# Antibody Fv variants against a bacterial GYD family protein

Target, a GYD family protein (residues named without a prefix): MFRYLTLIQFTDQGARNVDNSLQRASDFGKSVSDAGGKLVSQVWTVGQYDGCVVFETPDEATGSALLVKLAKDGNVRTQTMRCYDNEEFADILKVVS

Starting Fv (heavy chain H: and light chain L:, each numbered sequentially): VH: QVQLVQSGAEVKKPGASVKVSCKASGYTLDFVYFHWVRQAPGQGLEWMGRIIIELDVTKYAPRLQDRVTMTRDTSTSTVYMELSSLRSEDTAVYYCAREDYDYDNKGFYWGQGTTVTVSS VL: DVVMTQSPLSLPVTLGQPASISCKSSQSLLFNGRYTFLNWFQQRPGQSPRRLIYELSKRDSGVPDRFSGSGSGTDFTLKISRVEAEDVGVYYCMQSLHPVRTFGQGTRLEIK

Computed backbone of the complex, before any changes:
């Protein structure tokens, strides 16, 4: 499974429709599950960003498609990072050592 | 308006295969789910599986996973269900159903059904 | 698989009276502590099914407000406040939380 951390900012449209944010998060998490992935964590944040989601997918194409779907309605902008746990990062370090 | 038109009735012998088509009229296919559901005479609904069109990702009912294949042709907006090694208990009406799962547009639409009769 | 169990399996009702159909799931259908992925379908005689209720209690477009869904955890109820002749048919619950969807056995509603 590929794990991603996605930072979310509301667009102007998304801020005006913020009351729908709970349903949108649920719909995203459901879409991740149905695509064979897993929603690891989802929170709303205060500051530069308005939310954060951590999710896993069986391949990168699935992860990218889910993020395109999330952004397509024009309510959020996203920045996504590929995550590695201790064991995965240890394997990466073996490549460079 | 979303419409689902399925292929016509089929009569098959045991051991054969059947491929049922479902053509969707409509609009953009962005994480649209197509389900296949069957109903034997006098029986309830049995979920067979679904395909997520954009991803070409399938999930099948465990009872059927060795015999069912679901595919799509995005150029013709058509989905297919193929069931192999047919038995008499596969005699049923086969429905396709489209599920739109978007915050602003939740819908669930059914085809007219396709009768498949398996007889010796 | 999530097992969906309906009761009663047959429900004769008097026209104009309320009806209530129970559905129980073998696992919780709650998602993120907020949304419940339980659906209700109606199949009139000789017709394709039609969704009535999604996400526990939300009515689909064009569904009369005499239909309502409720429940929590693993216990769910479809209510018809006043049964009309057009309501004759079989009603199915279906869970859509898990990737493998499952239907209840159906409840046949008849006018007595």
């Amino acid at each position: 499974m590929f794990r991603y951390l996605t930072l979310i900012q509301f667009t102007d449209q998304g801020a005006r429709n913020v009351d729908n944010s709970l349903q949108r998060a649920s719909d995203f998490g459901k879409s991740v599950s149905d695509a064979g992935g897993k929603l690891v964590s989802q929170v709303w944040t205060v500051g530069q960003y308005d939310g954060c989601v951590v999710f896993e997918t069986p391949d990168e194409a699935t992860g990218s498609a889910l993020l395109v779907k999330l952004a397509k309605d024009g309510n959020v902008r996203t920045q996504t990072m590929r995550c590695y746990d201790n064991e995965e990062f240890a394997d990466i370090l073996k490549v460079v050592s | 308006q979303v419409q689902l038109v399925q292929s016509g009735a089929e009569v098959k012998k045991p051991g054969a295969s059947v491929k049922v088509s479902c053509k969707a009229s409509g609009y953009t296919l962005d994480f649209v789910y197509f389900h296949w559901v069957r109903q034997a005479p006098g029986q309830g609904l049995e979920w067979m599986g679904r395909i997520i069109i954009e991803l070409d990702v399938t999930k099948y009912a465990p009872r059927l996973q060795d015999r069912v294949t679901m595919t799509r042709d995005t150029s013709t907006s058509t989905v297919y269900m193929e069931l192999s090694s047919l038995r008499s208990e596969d005699t049923a009406v086969y429905y396709c159903a489209r599920e739109d799962y978007d915050y602003d547009n939740k819908g669930f639409y059914w085809g007219q059904g396709t009768t498949v009769t398996v007889s010796s | 698989d999530v097992v969906m169990t309906q009761s009663p399996l047959s429900l004769p009702v008097t026209l104009g009276q309320p009806a209530s159909i129970s559905c129980k799931s073998s696992q919780s259908l709650l998602f993120n502590g907020r949304y419940t992925f339980l659906n209700w379908f109606q199949q009139r005689p000789g017709q394709s099914p039609r969704r009535l209720i999604y996400e526990l209690s939300k009515r689909d477009s064009g569904v009369p407000d005499r239909f309502s869904g409720s429940g929590s955890g693993t216990d769910f109820t479809l209510k018809i406040s006043r049964v009309e002749a057009e309501d004759v048919g079989v009603y199915y619950c279906m869970q859509s939380l898990h990737p493998v969807r499952t239907f209840g056995q159906g409840t046949r509603l008849e006018i007595k």

All structures and binding outcomes described here are computed, not measured.

Design 1. H:L55V/H:D102S, in CDR-H2 and CDR-H3, leaves predicted binding about the same. Valine keeps the leucine's contact with target T62. Serine removes a negative charge close to D73 but only grazes the target, and H:I52 loses its contact with D34. Relieving the charge repulsion brings no net gain in this pairing, and the starting Fv remains the parent sequence.

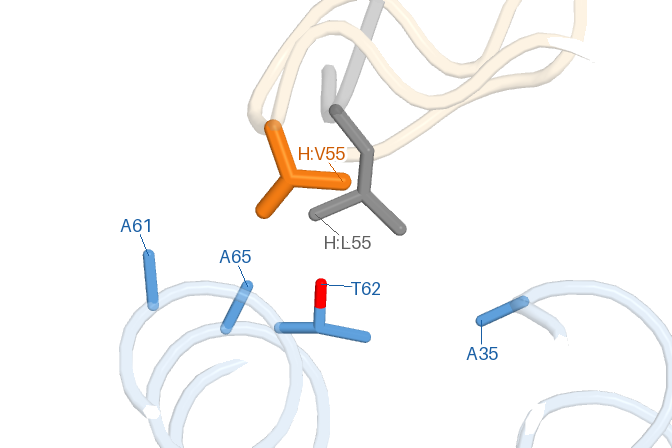
H:L55V is shown near A35, A61, T62 and A65, with the old side chain gray, the new one orange and target residues blue. These views use one predicted model apiece and draw its polar contacts as dashes; a bond that most other predictions lack is treated as absent in the text.

Design 2. L:F37Y, in CDR-L1, is predicted to bind far more tightly. Phenylalanine rests against K30, and tyrosine keeps that contact while adding hydrogen bonds to S26 and D27 on the same target helix. Nearby, H:Y101 trades its contacts with D27 and K30 for packing against S31 and K69. The gain probably comes from the hydroxyl, which reaches polar partners without giving up the ring. This design becomes the parent sequence.

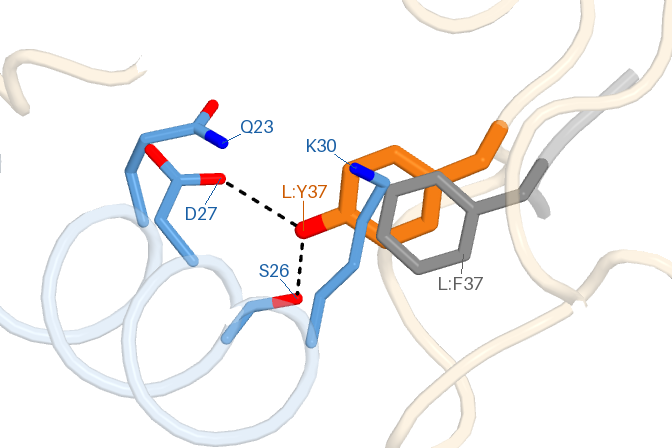
L:F37Y is shown with target Q23, S26, D27 and K30.

Design 3. The calculation neither favors nor disfavors L:N32Q/L:Y35I, both in CDR-L1. Asparagine only brushes Q42, whereas the longer glutamine hydrogen bonds to Q42 and S26. Isoleucine keeps the tyrosine's contact with S26 but gives up L22 and Q23, including a hydrogen bond to the Q23 backbone. L:Y37 also loses its bonds to S26 and D27, so gains and losses may cancel. Neither edit is kept.

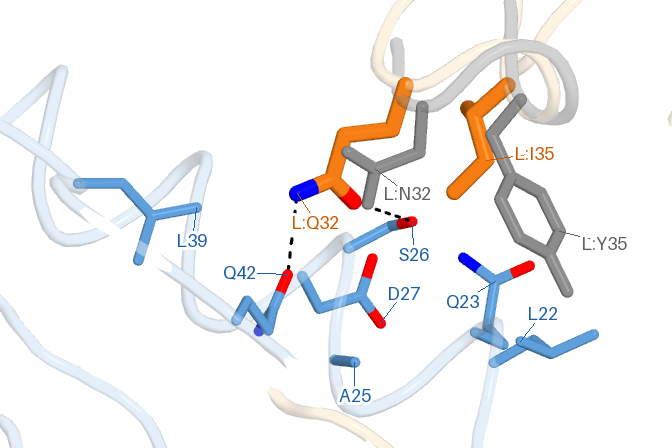
L:N32Q/L:Y35I is shown among target L22, Q23, S26, D27 and Q42.

Design 4. With L:Y37E, the Fv is expected to be a weaker binder. Glutamate still lies against K30 and forms a salt bridge with it, but the hydrogen bonds to S26 and D27 disappear, as does the bond from the L:S96 backbone to K30. The charge pair apparently cannot replace these, and a carboxylate may be a poor neighbor for D27. Tyrosine stays.

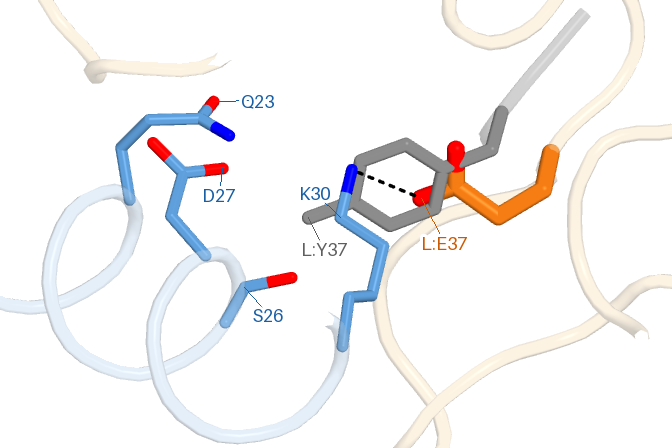
L:Y37E is drawn beside target Q23, S26, D27 and K30.

Design 5. L:R34L/L:Y35I, in CDR-L1, is favored by the calculation. Where arginine contacts L22, leucine contacts both L22 and S26. Isoleucine sits against Q23 and S26, without the tyrosine's L22 contact or its bond to the Q23 backbone, and L:Y37 gains a hydrogen bond to the S26 backbone. Compact nonpolar side chains may let the loop fit this helix better, although neither edit is tested alone. Both enter the parent sequence.

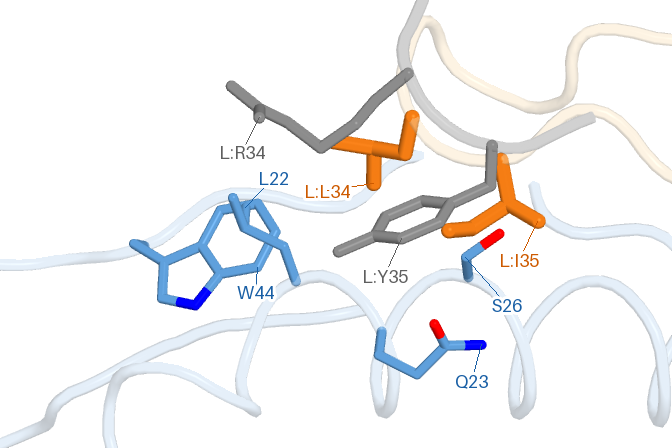
L:R34L/L:Y35I is shown with target L22, Q23, S26 and W44.

Design 6. H:D30G, in CDR-H1, is predicted to bind more weakly. Aspartate forms a salt bridge with K72, while glycine makes no lasting contact. H:F31 and H:Y101 pick up some packing and L:L34 loses S26, but the missing charge pair is the likeliest cause of the decline. The edit is dropped.

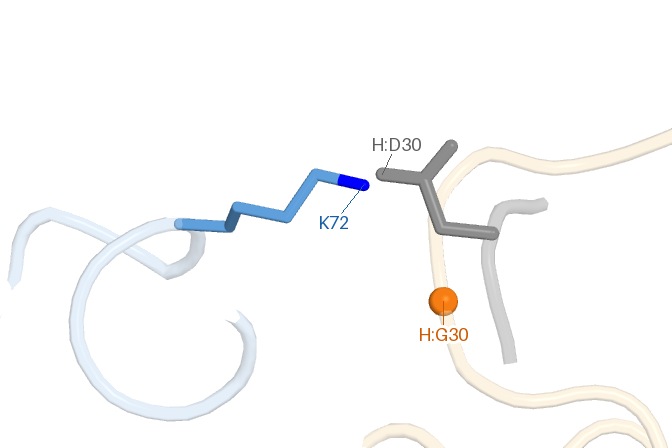
H:D30G is drawn next to target K72.

Design 7. The calculation disfavors L:Y37F, a return to the starting residue. The ring still meets K30, but without the hydroxyl it cannot bond to S26 or D27, and neighboring CDR-L1 residues lose contacts with Q23, S26 and L39. H:Y101 regains its hydrogen bond to D27, which seems insufficient to compensate. The parent sequence keeps L:Y37.

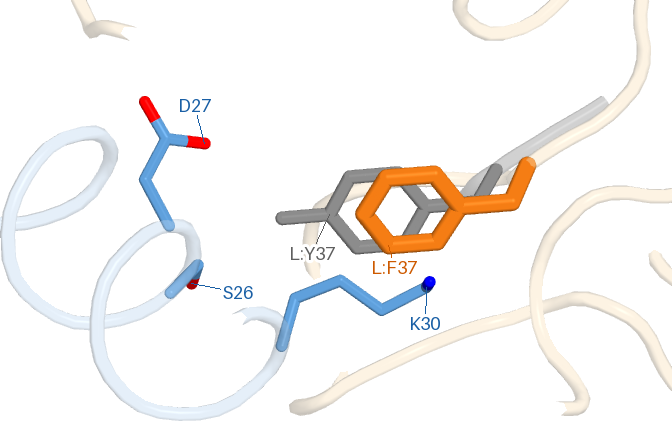
L:Y37F is shown with target S26, D27 and K30.

Design 8. H:D30M/L:P99K, in CDR-H1 and CDR-L3, is expected to be a far weaker binder. Methionine loses the K72 salt bridge and finds no stable partner. Lysine, like the proline it replaces, only skims the surface around S33 and D34, and L:Y37 loses its hydrogen bonds to S26. The lost charge pair probably matters, as in design 6, and removing proline may also loosen CDR-L3, but the effects cannot be separated. Neither edit is kept.

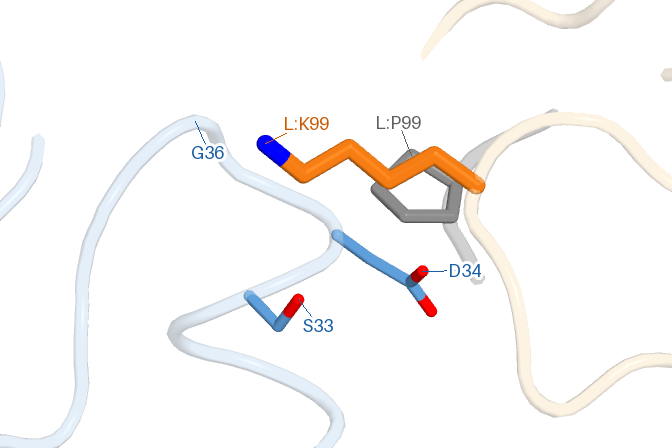
L:P99K is drawn near target S33, D34 and G36.

Design 9. L:L97Q, in CDR-L3, is predicted to bind more tightly. Leucine hardly reaches K30, but with glutamine here the binder's backbone hydrogen bonds to that lysine. L:F31 shifts its contact from S26 to K30, while H:F31 gains packing with L66 and H:R50 with D34. Because the new bond uses the main chain, glutamine may act through the position of the loop. The edit is carried forward.

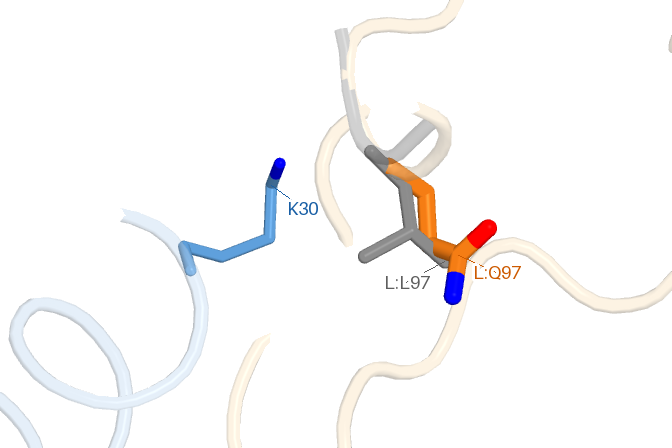
L:L97Q is shown beside target K30.

Design 10. L:Y37F/L:V100I is disfavored by the calculation. Phenylalanine again keeps the K30 contact and forfeits the hydrogen bonds to S26 and D27. At L:100, in CDR-L3, neither valine nor isoleucine consistently touches the target. Given design 7, the missing hydroxyl is the likely cause. The parent sequence is unchanged.

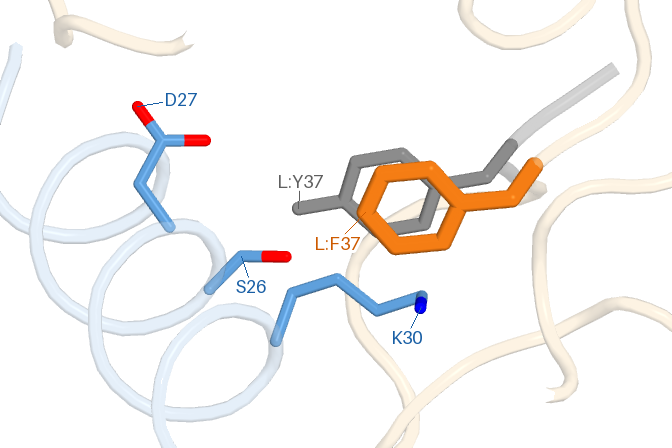
L:Y37F is drawn against target S26, D27 and K30.

Design 11. Predicted binding stays about level with H:F31W, in CDR-H1. Phenylalanine lies against L66 and K69, and the larger tryptophan extends to A65 as well, while H:R50 loses its packing with D34. This helical patch seems to accept either ring without rewarding the extra size. H:F31 is retained.

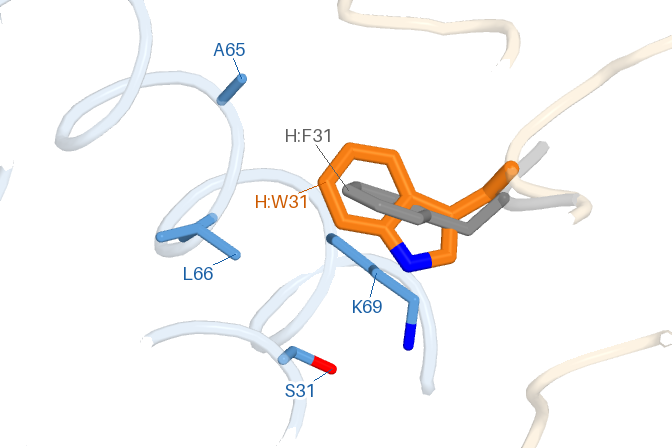
H:F31W is shown with target S31, A65, L66 and K69.

Design 12. L:F31S/L:Q97I, in CDR-L1 and CDR-L3, is predicted to bind more weakly. Serine offers a hydrogen bond to S26 in place of a ring that covers G29, K30 and S33. With isoleucine at L:97, the backbone bond to K30 is gone. Both edits withdraw contacts from the same lysine, so either could be responsible, and neither is kept.

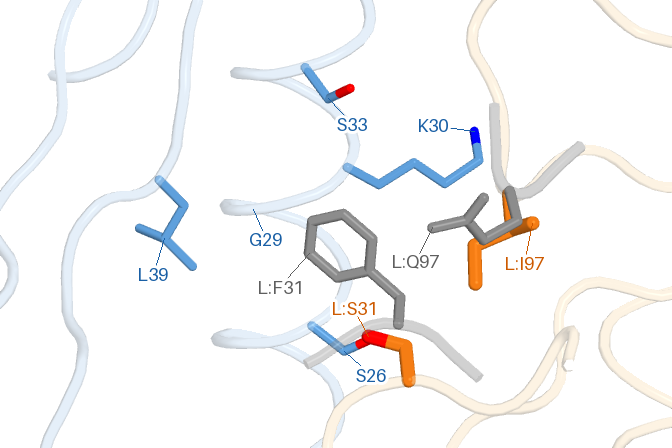
L:F31S/L:Q97I is shown among target S26, G29, K30, S33 and L39.

Design 13. H:Y103T, in CDR-H3, is expected to bind about as well as the parent sequence. Tyrosine hydrogen bonds to N20 and leans on N20 and Q23. The shorter threonine keeps Q23 and bonds to D27 instead, so one polar contact may stand in for another. The edit is not carried forward.

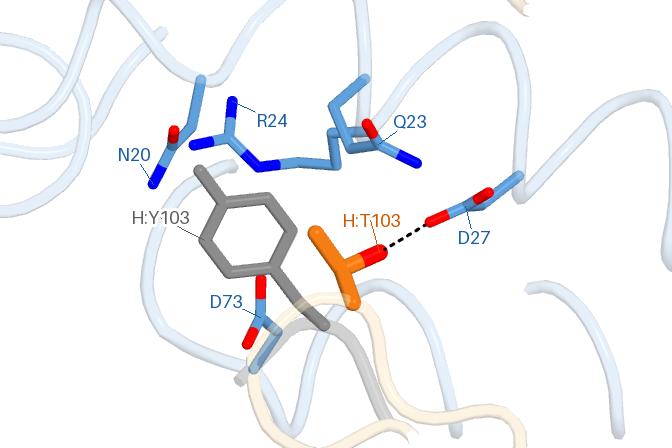
H:Y103T is drawn with target N20, Q23, R24, D27 and D73.

Design 14. A weaker binder is expected from H:V57I/L:P99K, in CDR-H2 and CDR-L3. Isoleucine contacts A35 just as valine does. Proline rests against D34 in this parent sequence, whereas lysine makes only glancing contact, and packing is also lost between H:F31 and L66 and between H:R50 and D34. L:P99K is a plausible cause because design 8 shares it, but it is never tested alone. Both edits are dropped.

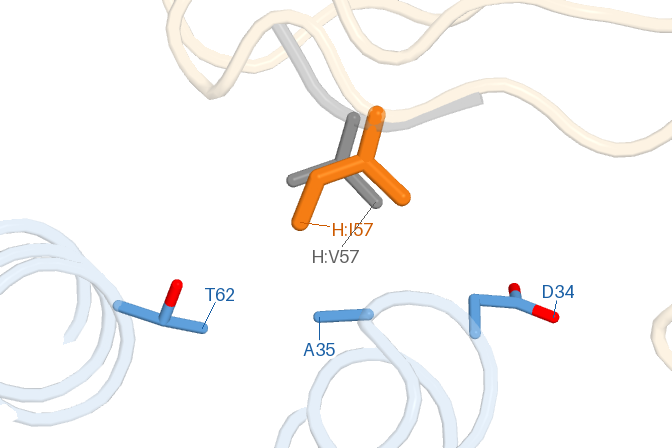
H:V57I is shown near target D34, A35 and T62.

Design 15. H:Y101A, in CDR-H3, makes little difference to predicted binding. Tyrosine contacts S31, alanine has no regular partner, and H:Y103 gains a hydrogen bond to N75. Either the ring contributes little or the new bond offsets its loss. The parent sequence keeps tyrosine.

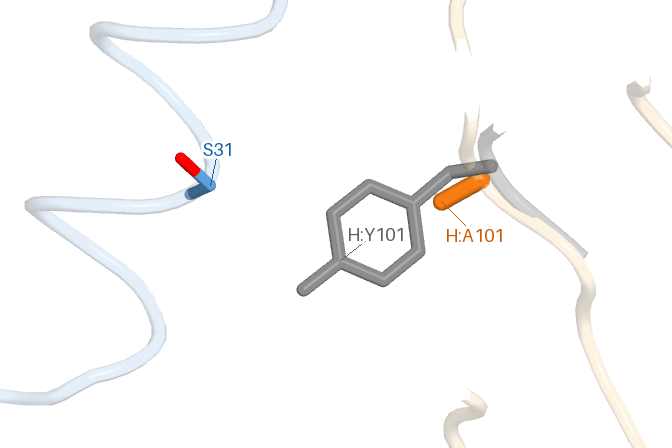
H:Y101A is drawn beside target S31.

Design 16. The calculation is largely indifferent to H:L55I, in CDR-H2. Leucine sits against T62, while isoleucine only brushes A35, T62 and A65. Together with design 1, this suggests that the exact shape of the aliphatic side chain matters little here. Leucine stays.

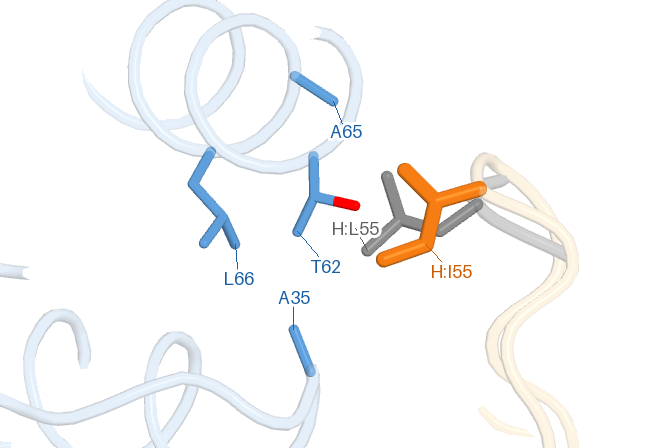
H:L55I is shown with target A35, T62, A65 and L66.

Design 17. L:R101S, in CDR-L3, is predicted to bind about as tightly as the parent sequence. Arginine forms a salt bridge with D34 but also lies close to the positive K30. Serine has neither interaction, and the L:Q97 backbone bond to K30 is lost too. Relief from repulsion may balance the lost attractions. The edit is not kept.

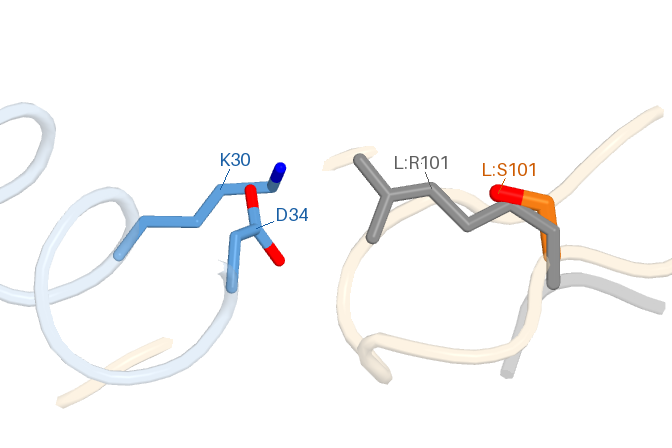
L:R101S is drawn with target K30 and D34.

The best overall is design 9, which carries L:R34L/L:Y35I/L:F37Y/L:L97Q and is predicted to bind far more tightly than the starting Fv, with a confidently modelled interface.

Its sequence: VH: QVQLVQSGAEVKKPGASVKVSCKASGYTLDFVYFHWVRQAPGQGLEWMGRIIIELDVTKYAPRLQDRVTMTRDTSTSTVYMELSSLRSEDTAVYYCAREDYDYDNKGFYWGQGTTVTVSS VL: DVVMTQSPLSLPVTLGQPASISCKSSQSLLFNGLITYLNWFQQRPGQSPRRLIYELSKRDSGVPDRFSGSGSGTDFTLKISRVEAEDVGVYYCMQSQHPVRTFGQGTRLEIK

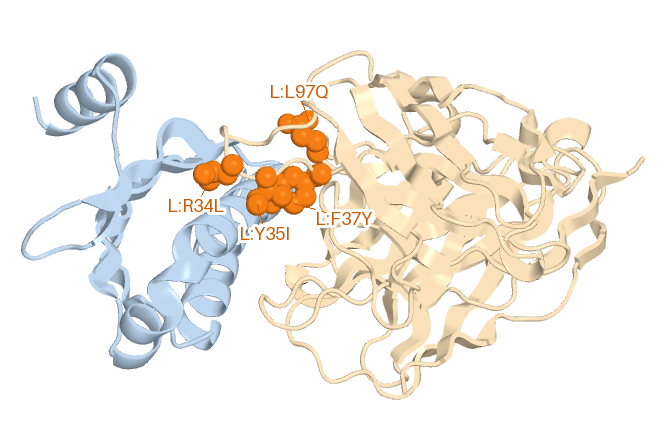
The whole final complex is shown with the target pale blue, the binder pale orange and the side chains that differ from the start as orange spheres.

The predictions favor a binder whose light chain closely follows the target helix from L22 to D34. The clearest preference is tyrosine at L:37, with its ring against K30 and its hydroxyl bonded to S26 and D27. Leucine at L:34 and isoleucine at L:35 are favored as a pair, and glutamine is preferred to leucine at L:97, where the backbone meets K30. On the heavy chain, the calculation favors aspartate at H:30, opposite K72. The ring at L:31 and the proline at L:99 appear worth keeping, though that evidence comes only from paired edits. H:Y33 and H:R50 bond to D34 and H:K106 pairs with D27 in the model, but none of these is varied.

The predictions argue against phenylalanine or glutamate at L:37, against removing the charge at H:30 and, less certainly, against lysine at L:99. The replacements tried at H:31, H:55, H:101, H:103 and L:101 change predicted binding little, so those positions appear to leave room for variation.